The surface this nanobody covers on its target, a TetR family transcriptional regulator, is built mostly from helices, with a loop alongside. Acidic and basic side chains sit there among small hydrophobic patches.

Target sequence: MARPRQFDEERAVDAAMRAFWLAGYEATSTQALCEATGLGRSSIYNTFTSKHDLFERALRRYMTAKNATTFELLDSDLDAKAKMRALLWQVVDAPEADPLGCLVVNSMVELAPHDPEVAATLREDQRRRLAALRDALESGRRAGEIDDRKSADELAHFMNATIAGMRVAARGGASRAALAAIAGTALDAL

Starting nanobody: QVQLVESGGGLVQAGGSLRLSCAASGYTFNIIEIGWFRQAPGKEREGVAAMIIYLGKTLYADSVKGRFTISRDKGKNTVYLQMDSLKPEDTATYYCAALYFTGSDGIKEQWGQGTQVTVSS

Computed backbone of the complex, before any changes:
Amino acid sequence: MARPRQFDEERAVDAAMRAFWLAGYEATSTQALCEATGLGRSSIYNTFTSKHDLFERALRRYMTAKNATTFELLDSDLDAKAKMRALLWQVVDAPEADPLGCLVVNSMVELAPHDPEVAATLREDQRRRLAALRDALESGRRAGEIDDRKSADELAHFMNATIAGMRVAARGGASRAALAAIAGTALDAL
Amino acid sequence: QVQLVESGGGLVQAGGSLRLSCAASGYTFNIIEIGWFRQAPGKEREGVAAMIIYLGKTLYADSVKGRFTISRDKGKNTVYLQMDSLKPEDTATYYCAALYFTGSDGIKEQWGQGTQVTVSS
């Protein structure tokens, strides 16, 4: 196996991320983490310190990877409406059998009310995401690609809230048709 | 959504070179890692080279380091594996694979169908 140590640690964090995503922070046992990562208990905690540290590391990795895909889209040659369509349709086109939702949203609901460190991490991620949306929408407004009756900041908040709401609705069982209707309505507002 | 198609495999003499291509199509903005794996008969599939896009890093198996180079043409959504100084032990089916975010923000993998590389002594 090439580069096994670095590869293995990243895969172990990815496996832990899926365990937390599937069951939530509190419900994920040390045994479940051992099974998901293929590591023994002492190896997990020698590498990652605690369940909480492993979770924060998994959450930050998820955020880093997710933001990179969002920034690649937003930095692309697509026009602003096509960029927003792509973001909205990611939720619409999610596999029907994937009920888990977004790890960021799920962590906000489960942990942010009583975990100040996670709450701070989630707030910083939201600021970064809103800034990226605002910059793309401002560029689109200047290029005449989207409606300029609302500020880029107003539209960024609207898009962010709409995508988050669509993810909640999807977790609650909303049909593809319902999600597509929301996405289409959001696009019409641009 | 993501589809991967490999090309460039074939028969080559030891010491020769081949360049494998992996063309990605569909929605490619959600790919976070892409790389090459290989499987020889009777052996487990092993990672050969990977590009971890969100970290800006490339990784190589020890057995190919210095001989193989992974690169990406972002404009063509194509990842390449340049294979130099090929050895008979490099003979395998080579697979392109990508990790990507789903629309529900899960992570899944997509595999190509593979391309055969045979290095004769």
């Amino acid at each position: 196996m090439a580069r096994p140590r670095q590869f293995d640690e990243e895969r172990a964090v990815d496996a832990a991320m899926r365990a937390f995503w599937l069951a939530g922070y509190e419900a994920t046992s040390t045994q479940a983490l051992c099974e998901a990562t293929g590591l023994g208990r002492s190896s997990i905690y020698n590498t990652f310190t605690s369940k909480h540290d492993l979770f924060e590391r998994a959450l930050r990795r998820y955020m880093t990877a997710k933001n990179a895909t969002t920034f690649e889209l937003l930095d692309s040659d697509l026009d602003a409406k096509a960029k927003m369509r792509a973001l909205l349709w990611q939720v619409v086109d999610a596999p029907e059998a994937d009920p888990l939702g977004c790890l960021v949203v799920n962590s906000m609901v489960e942990l942010a009310p009583h975990d100040p460190e996670v709450a701070a991490t989630l707030r910083e991620d939201q600021r970064r995401r809103l800034a990226a949306l605002r910059d793309a929408l401002e560029s689109g407004r200047r290029a005449g690609e989207i409606d300029d009756r609302k500020s880029a900041d107003e539209l960024a908040h609207f898009m962010n809230a709409t995508i988050a709401g669509m993810r909640v609705a999807a977790r609650g069982g909303a049909s593809r048709a319902a999600l597509a209707a929301i996405a289409g309505t959001a696009l019409d507002a641009l | 959504q993501v589809q991967l198609v490999e090309s460039g495999g074939g028969l080559v003499q030891a010491g020769g070179s081949l360049r494998l291509s992996c063309a990605a199509s569909g929605y490619t903005f959600n790919i976070i890692e892409i790389g090459w794996f290989r499987q020889a008969p009777g052996k487990e599939r092993e990672g050969v080279a990977a590009m971890i896009i969100y970290l800006g890093k490339t990784l190589y198996a020890d057995s190919v380091k210095g001989r193989f180079t992974i690169s990406r043409d972002k404009g063509k959504n194509t990842v390449y594996l340049q294979m130099d100084s090929l050895k008979p032990e490099d003979t395998a089916t080579y697979y392109c694979a990508a990790l990507y975010f789903t629309g529900s923000d899960g992570i899944k993998e997509q595999w190509g169908q593979g391309t055969q590389v045979t290095v004769s002594s």

All structures and outcomes here come from computation, not from experiment. Residues are numbered sequentially along each chain, not by an antibody scheme. Substitutions are always in the binder, and each variant is built on and compared with the incumbent, the best design so far.

## Variant 1: CDR2 and CDR3

K57 grazes target Q6, while D105 forms salt bridges with target K66 and R167. What does K57Q + D105E do?

Prediction: The pair is expected to hurt, and no reliable pose emerges. Glutamate keeps the charge, but its extra length may misplace it between the two basic partners. Losing the lysine could also matter.

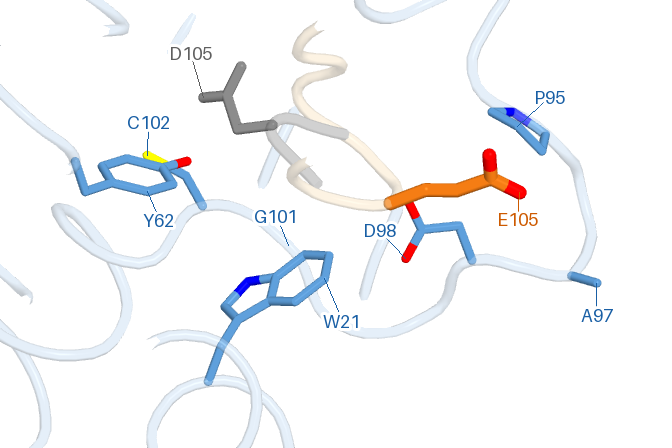
D105E overlaid on the earlier pose near target Y62, D98 and C102, with the old side chain gray, the new one orange and target residues blue. Here and below, any dashes link polar atoms that lie close in one sampled model; the discussion ignores those that don't recur across predictions.

## Variant 2: All three loops

N30 brushes target T69, L99 has no steady partner, and K57 and D105 sit as before. How does N30H + K57N + L99D + D105E fare?

Prediction: This set is also expected to hurt, leaving the placement uncertain. Both variants so far lengthen D105 and remove K57, so neither suspect can be singled out.

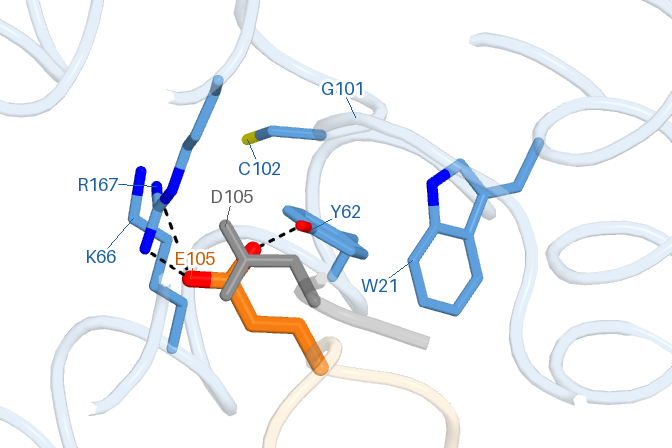
D105E beside target Y62, K66 and R167.

## Variant 3: CDR1 and CDR3

F29 lies against target E72, L73, S76 and L78, and F101 against target Y62, A65 and K66. G106 lightly touches target W21 and D98, and I107 target M17 and R18. What follows from F29L + F101I + G106I + I107D?

Prediction: Expect it to hurt. The model cannot dock it convincingly, perhaps because two broad aromatic contacts shrink at once.

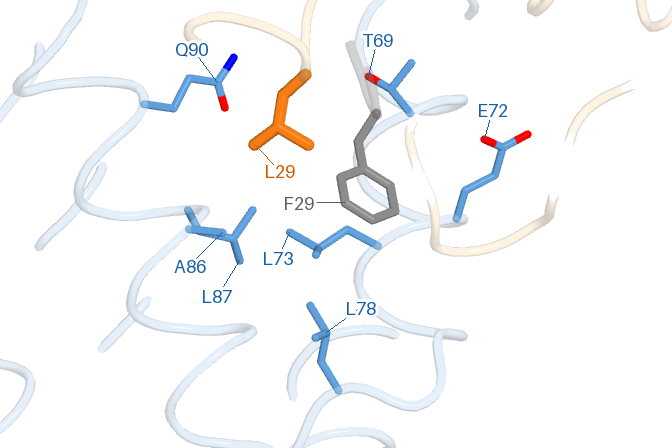
F29L near target E72, L73 and L78.

## Variant 4: Around the CDR3 tip

S104 hydrogen-bonds to target D98, F101 rests on the helix carrying target A65, and N30 and I107 make only glancing contacts. What about N30H + F101I + S104N + I107D?

Prediction: The combination is expected to hurt, with no dependable pose. F101I and I107D recur, hinting that these positions want their hydrophobic bulk.

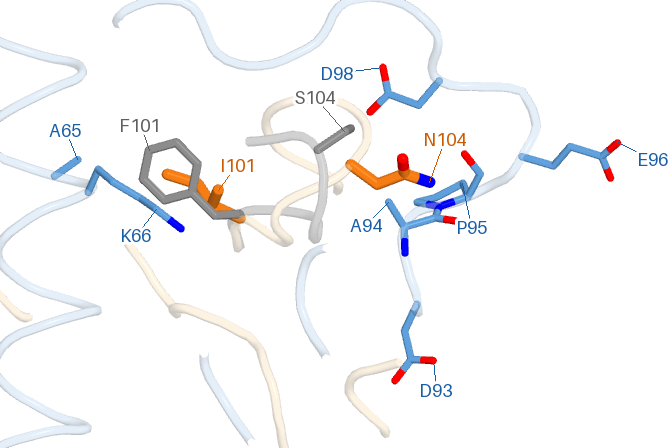
S104N and F101I overlaid on the earlier pose near target A65, K66 and D98.

## Variant 5: Two light contacts

L55 just reaches target E10, and G103 skims target Q90, V91, A94 and R167. Is there room for L55W + G103D?

Prediction: These substitutions are expected to hurt, and the binder finds no clear position. A light contact need not mean free space: tryptophan is bulky, and replacing glycine restricts the backbone.

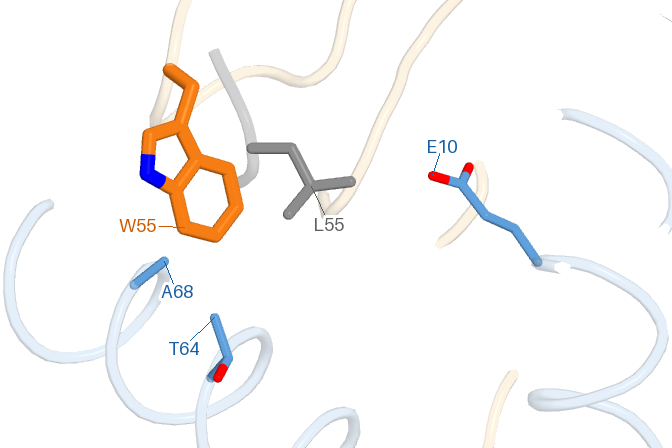
L55W overlaid on the earlier pose near target E10, T64 and A68.

## Variant 6: Both sides of CDR2

I52 grazes target E10, and L59 leans on target F7. What happens with I52R + L59Y?

Prediction: It is expected to hurt. Arginine near glutamate and tyrosine near phenylalanine look attractive, yet no trustworthy complex results. The larger side chains may not fit.

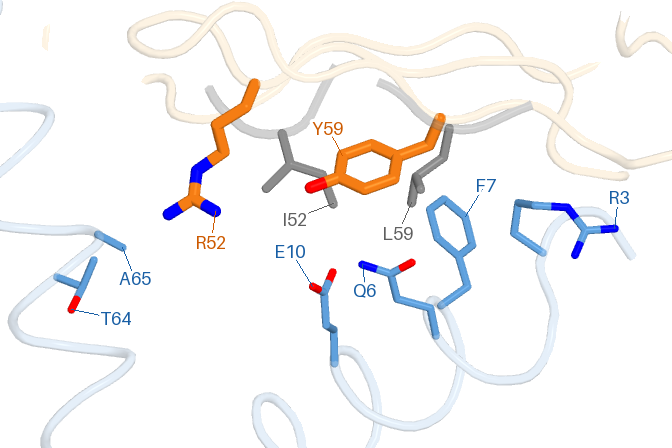
L59Y and I52R overlaid on the earlier pose near target Q6, F7 and E10.

## Variant 7: The end of CDR1

E33 has no steady contact with the target. Does E33T make a difference?

Prediction: It is expected to help greatly, and becomes the incumbent. T33 hydrogen-bonds to target D14, and the pose shifts. Binder F37 now meets target R11, and binder I52 and L59 settle against target E10. Binder Y27 gives up target Q90, and binder F29 leaves target L73.

The likely reason is that glutamate was repelled by the acidic D14 and E10, whereas a short, neutral hydroxyl can approach and donate a hydrogen bond.

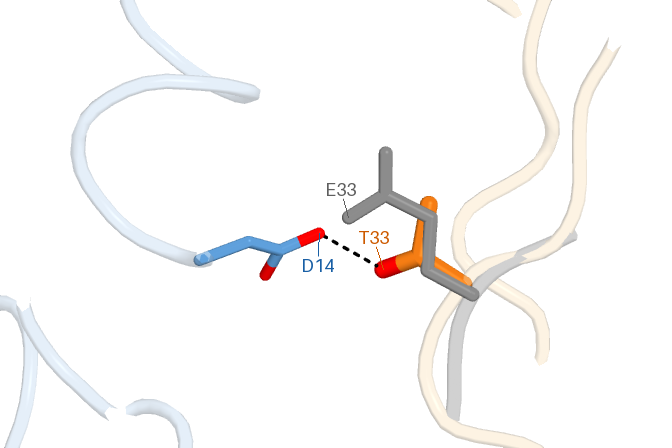
E33T beside target D14, with the old binder overlaid on the new pose.

## Variant 8: Positions 30 and 104

N30 now rests on target T69. S104 touches target A94 and hydrogen-bonds to target D98. How does N30R + S104G compare?

Prediction: The pair is expected to help, and both are carried forward. R30 adds a hydrogen bond to target T69, and the G104 backbone bonds to target K66. Arginine's reach and glycine's flexibility may each contribute.

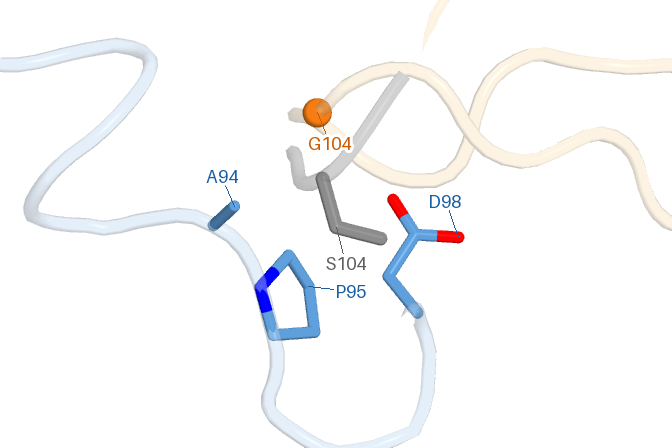
S104G near target A94, P95 and D98.

## Variant 9: Hydrophobic contacts

I32 contacts target M17 and A65, A50 target F7, and F101 target Y62, A65 and K66. G103 skims target Q90 and P95. What comes of I32F + A50G + F101W + G103V?

Prediction: Expect it to hurt badly, with no credible pose. Three side chains grow and may crowd the interface, while A50G removes the methyl group facing target F7.

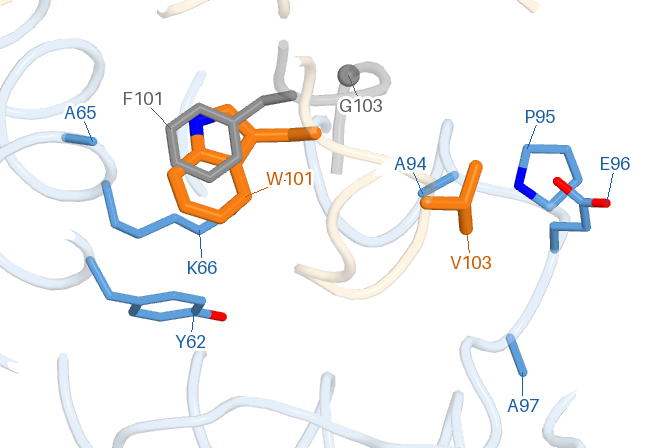
F101W and G103V near target Y62, A65, K66 and P95.

## Variant 10: Along CDR3

L55 grazes target R61 and T64, L99 touches target D14, and the G104 backbone bonds to target K66. I107 lies against target M17, R18, W21 and Y62. Where does L55D + L99F + G104I + I107V lead?

Prediction: This set is expected to help, and becomes the incumbent. F99 spreads across target D14, M17 and R18. I104 covers target Q90, V91 and A94, with backbone bonds to target K66 and D98. V107 keeps isoleucine's contacts, and D55 has no steady partner. Elsewhere, the binder G103 backbone bonds to target D98, and binder I32 trades target M17 for R61.

More nonpolar surface buried at 99 and 104 is a plausible explanation, though no substitution is isolated.

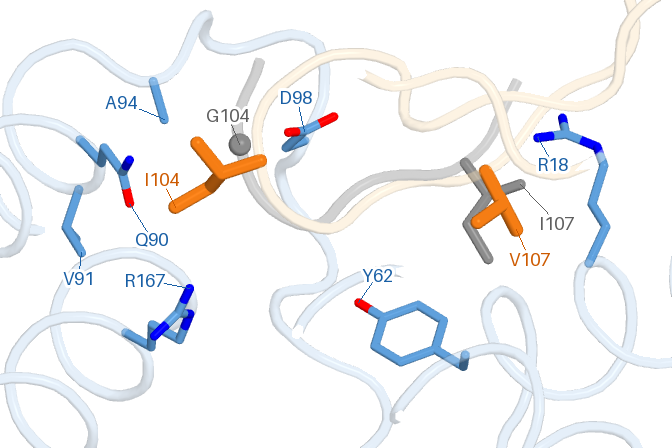
I107V and G104I among target R18, Y62, Q90, V91 and A94.

## Variant 11: Near the middle of the site

I32 touches target R61 and A65, T33 bonds to target D14, I52 brushes target E10 and R61, and F101 lies on target Y62, A65 and K66. What is the effect of I32E + T33D + I52V + F101T?

Prediction: It is expected to hurt severely, and the docking becomes unreliable. Acid returns beside target D14, probably restoring the repulsion, while hydrophobic contacts are stripped from 32 and 101.

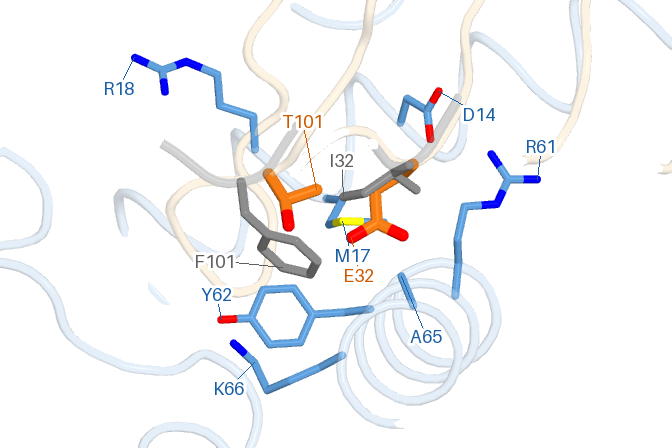
I32E and F101T overlaid on the earlier pose near target R61, Y62, A65 and K66.

## Variant 12: Revisiting position 30

In the incumbent, R30 no longer has a steady target contact. What does R30N do?

Prediction: This lone reversal is expected to hurt greatly, leaving no convincing pose. The contacts do not explain it, since asparagine served here in earlier incumbents. Arginine may support this version through loop shape or overall charge.

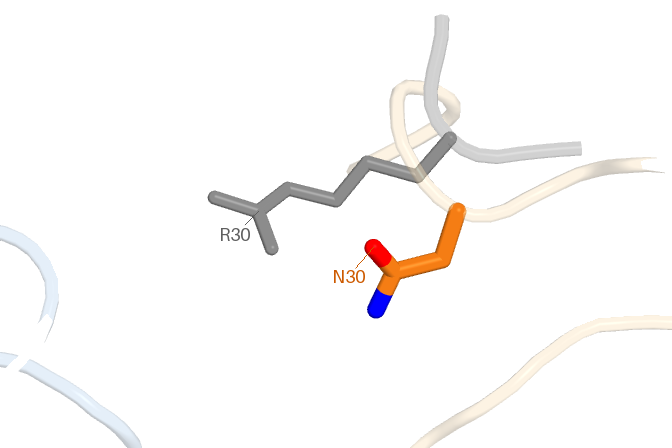
R30N overlaid on the earlier pose, with no target residue close enough to draw.

## Variant 13: The ring at 99

F99 lies across target D14, M17 and R18. How does F99H behave?

Prediction: Histidine is expected to hurt a great deal, and the model no longer settles on a pose. Its smaller, polar ring probably covers methionine and the arginine's carbon chain poorly, so aromaticity alone seems insufficient.

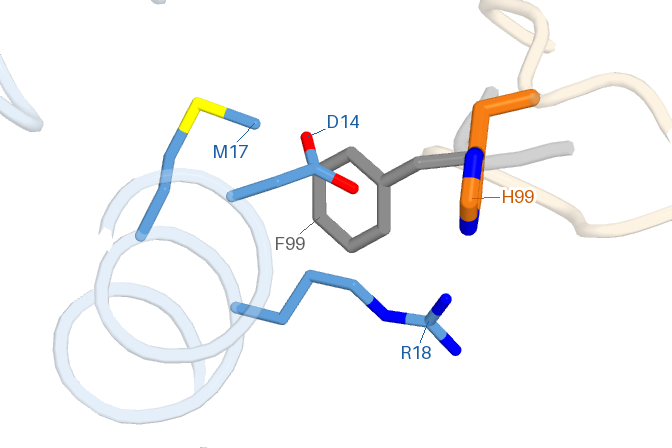
F99H beside target D14, M17 and R18.

## Variant 14: Across the interface

Y54 rests on target R61, T64 and A65, with F101 on the same helix. D105 bridges target K66 and R167, and V107 contacts target M17, R18, W21 and Y62. What results from Y54R + F101W + D105E + V107T?

Prediction: Expect these to hurt heavily, with no firm placement. Arginine may repel target R61, and threonine puts a hydroxyl into a largely nonpolar patch. F101W and D105E again accompany a loss, though neither is tried alone.

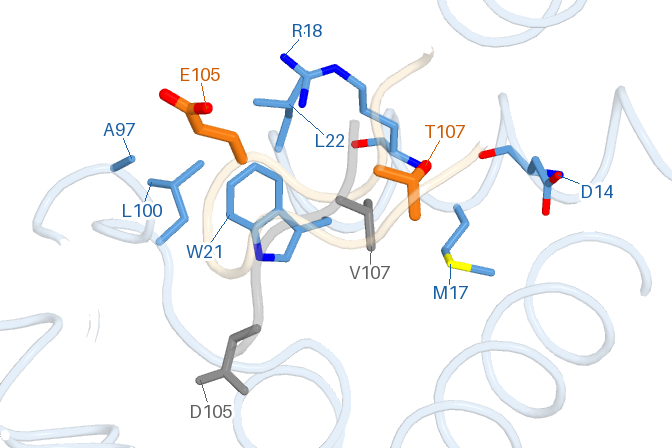
D105E and V107T overlaid on the earlier pose near target M17, R18 and W21.

## Variant 15: Rings and charges

Y54 and F99 sit as before, L59 touches target Q6, F7 and E10, and the G106 backbone bonds to target D98. What of Y54W + L59Y + F99K + G106K?

Prediction: The set is expected to hurt sharply, and yields no believable complex. Lysine at 99 could pair with target D14, but it loses the ring and approaches target R18. The other three may add crowding.

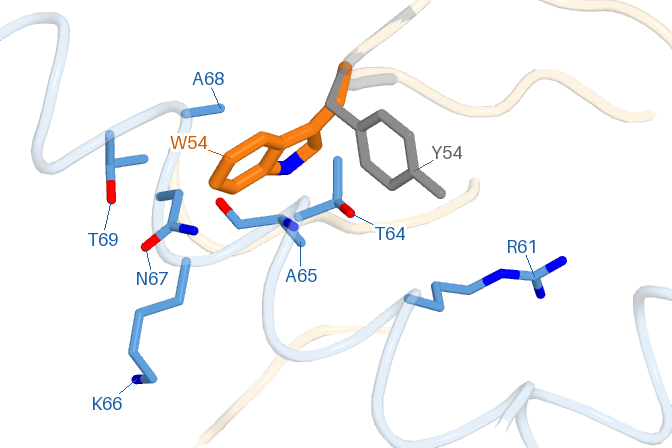
Y54W overlaid on the earlier pose near target R61, T64 and A65.

## Variant 16: Positions 99 and 102

F99 covers target D14, M17 and R18, and T102 hydrogen-bonds to target D98. How does F99L + T102G turn out?

Prediction: It is expected to hurt greatly. The pose shifts, L99 only grazes target E10, and G102 has no steady partner. Binder G103 loses its bond to target D98, while binder I104 leaves target Q90 and binder D105 leaves target G101. Leucine served in earlier incumbents, so losing the threonine's anchor may share the blame.

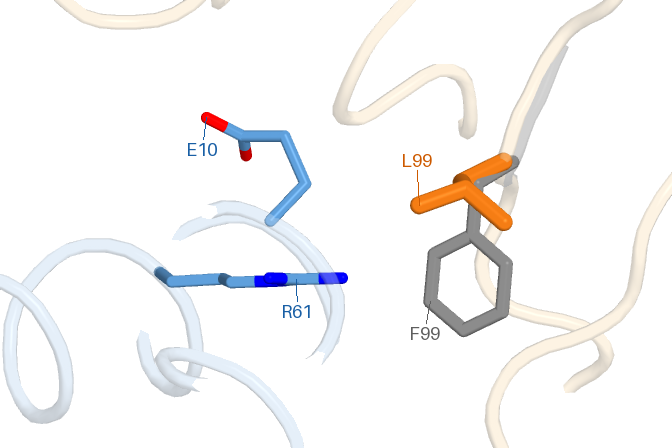
F99L near target E10 and R61, with the old binder overlaid on the new pose.

## The resulting design

Variant 10 is the best overall, differing from the start by N30R + E33T + L55D + L99F + S104I + I107V. It is predicted to bind far better than the starting nanobody, with a confidently modelled interface.

Final sequence: QVQLVESGGGLVQAGGSLRLSCAASGYTFRIITIGWFRQAPGKEREGVAAMIIYDGKTLYADSVKGRFTISRDKGKNTVYLQMDSLKPEDTATYYCAAFYFTGIDGVKEQWGQGTQVTVSS

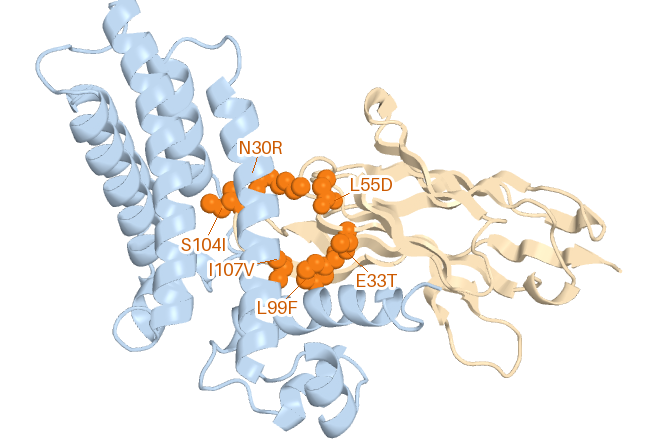
The final complex, with the target pale blue, the binder pale orange and side chains that differ from the start as orange spheres.

## What this target wants

The predictions favor a small, neutral hydrogen-bond donor at binder position 33, facing target D14, and phenylalanine at 99, over target M17 and R18. They also favor arginine at 30, for reasons the contacts leave open. These three have the support of single substitutions.

The remaining preferences are inferred from contacts and combined changes. CDR3 carries much of the interface: F101 lies against target Y62, A65 and K66, and aliphatic I104 and V107 cover the patches around target V91 and W21. The short acid D105 pairs with target K66 and R167, while T102 and the backbone from G103 to G106 hold target D98.

Outside CDR3, binder I32 and Y54 rest on target R61 and A65, and binder F37, A50 and L59 gather around target F7. Binder K57 and E109 form salt bridges with target E10 and R11, respectively.

The predictions argue against acid at 33 and a polar ring at 99. More tentatively, they disfavor polar groups at 107, lengthening D105, resizing F101, enlarging L59, removing the hydroxyl at 102, and adding side chains to the glycines at 103 and 106.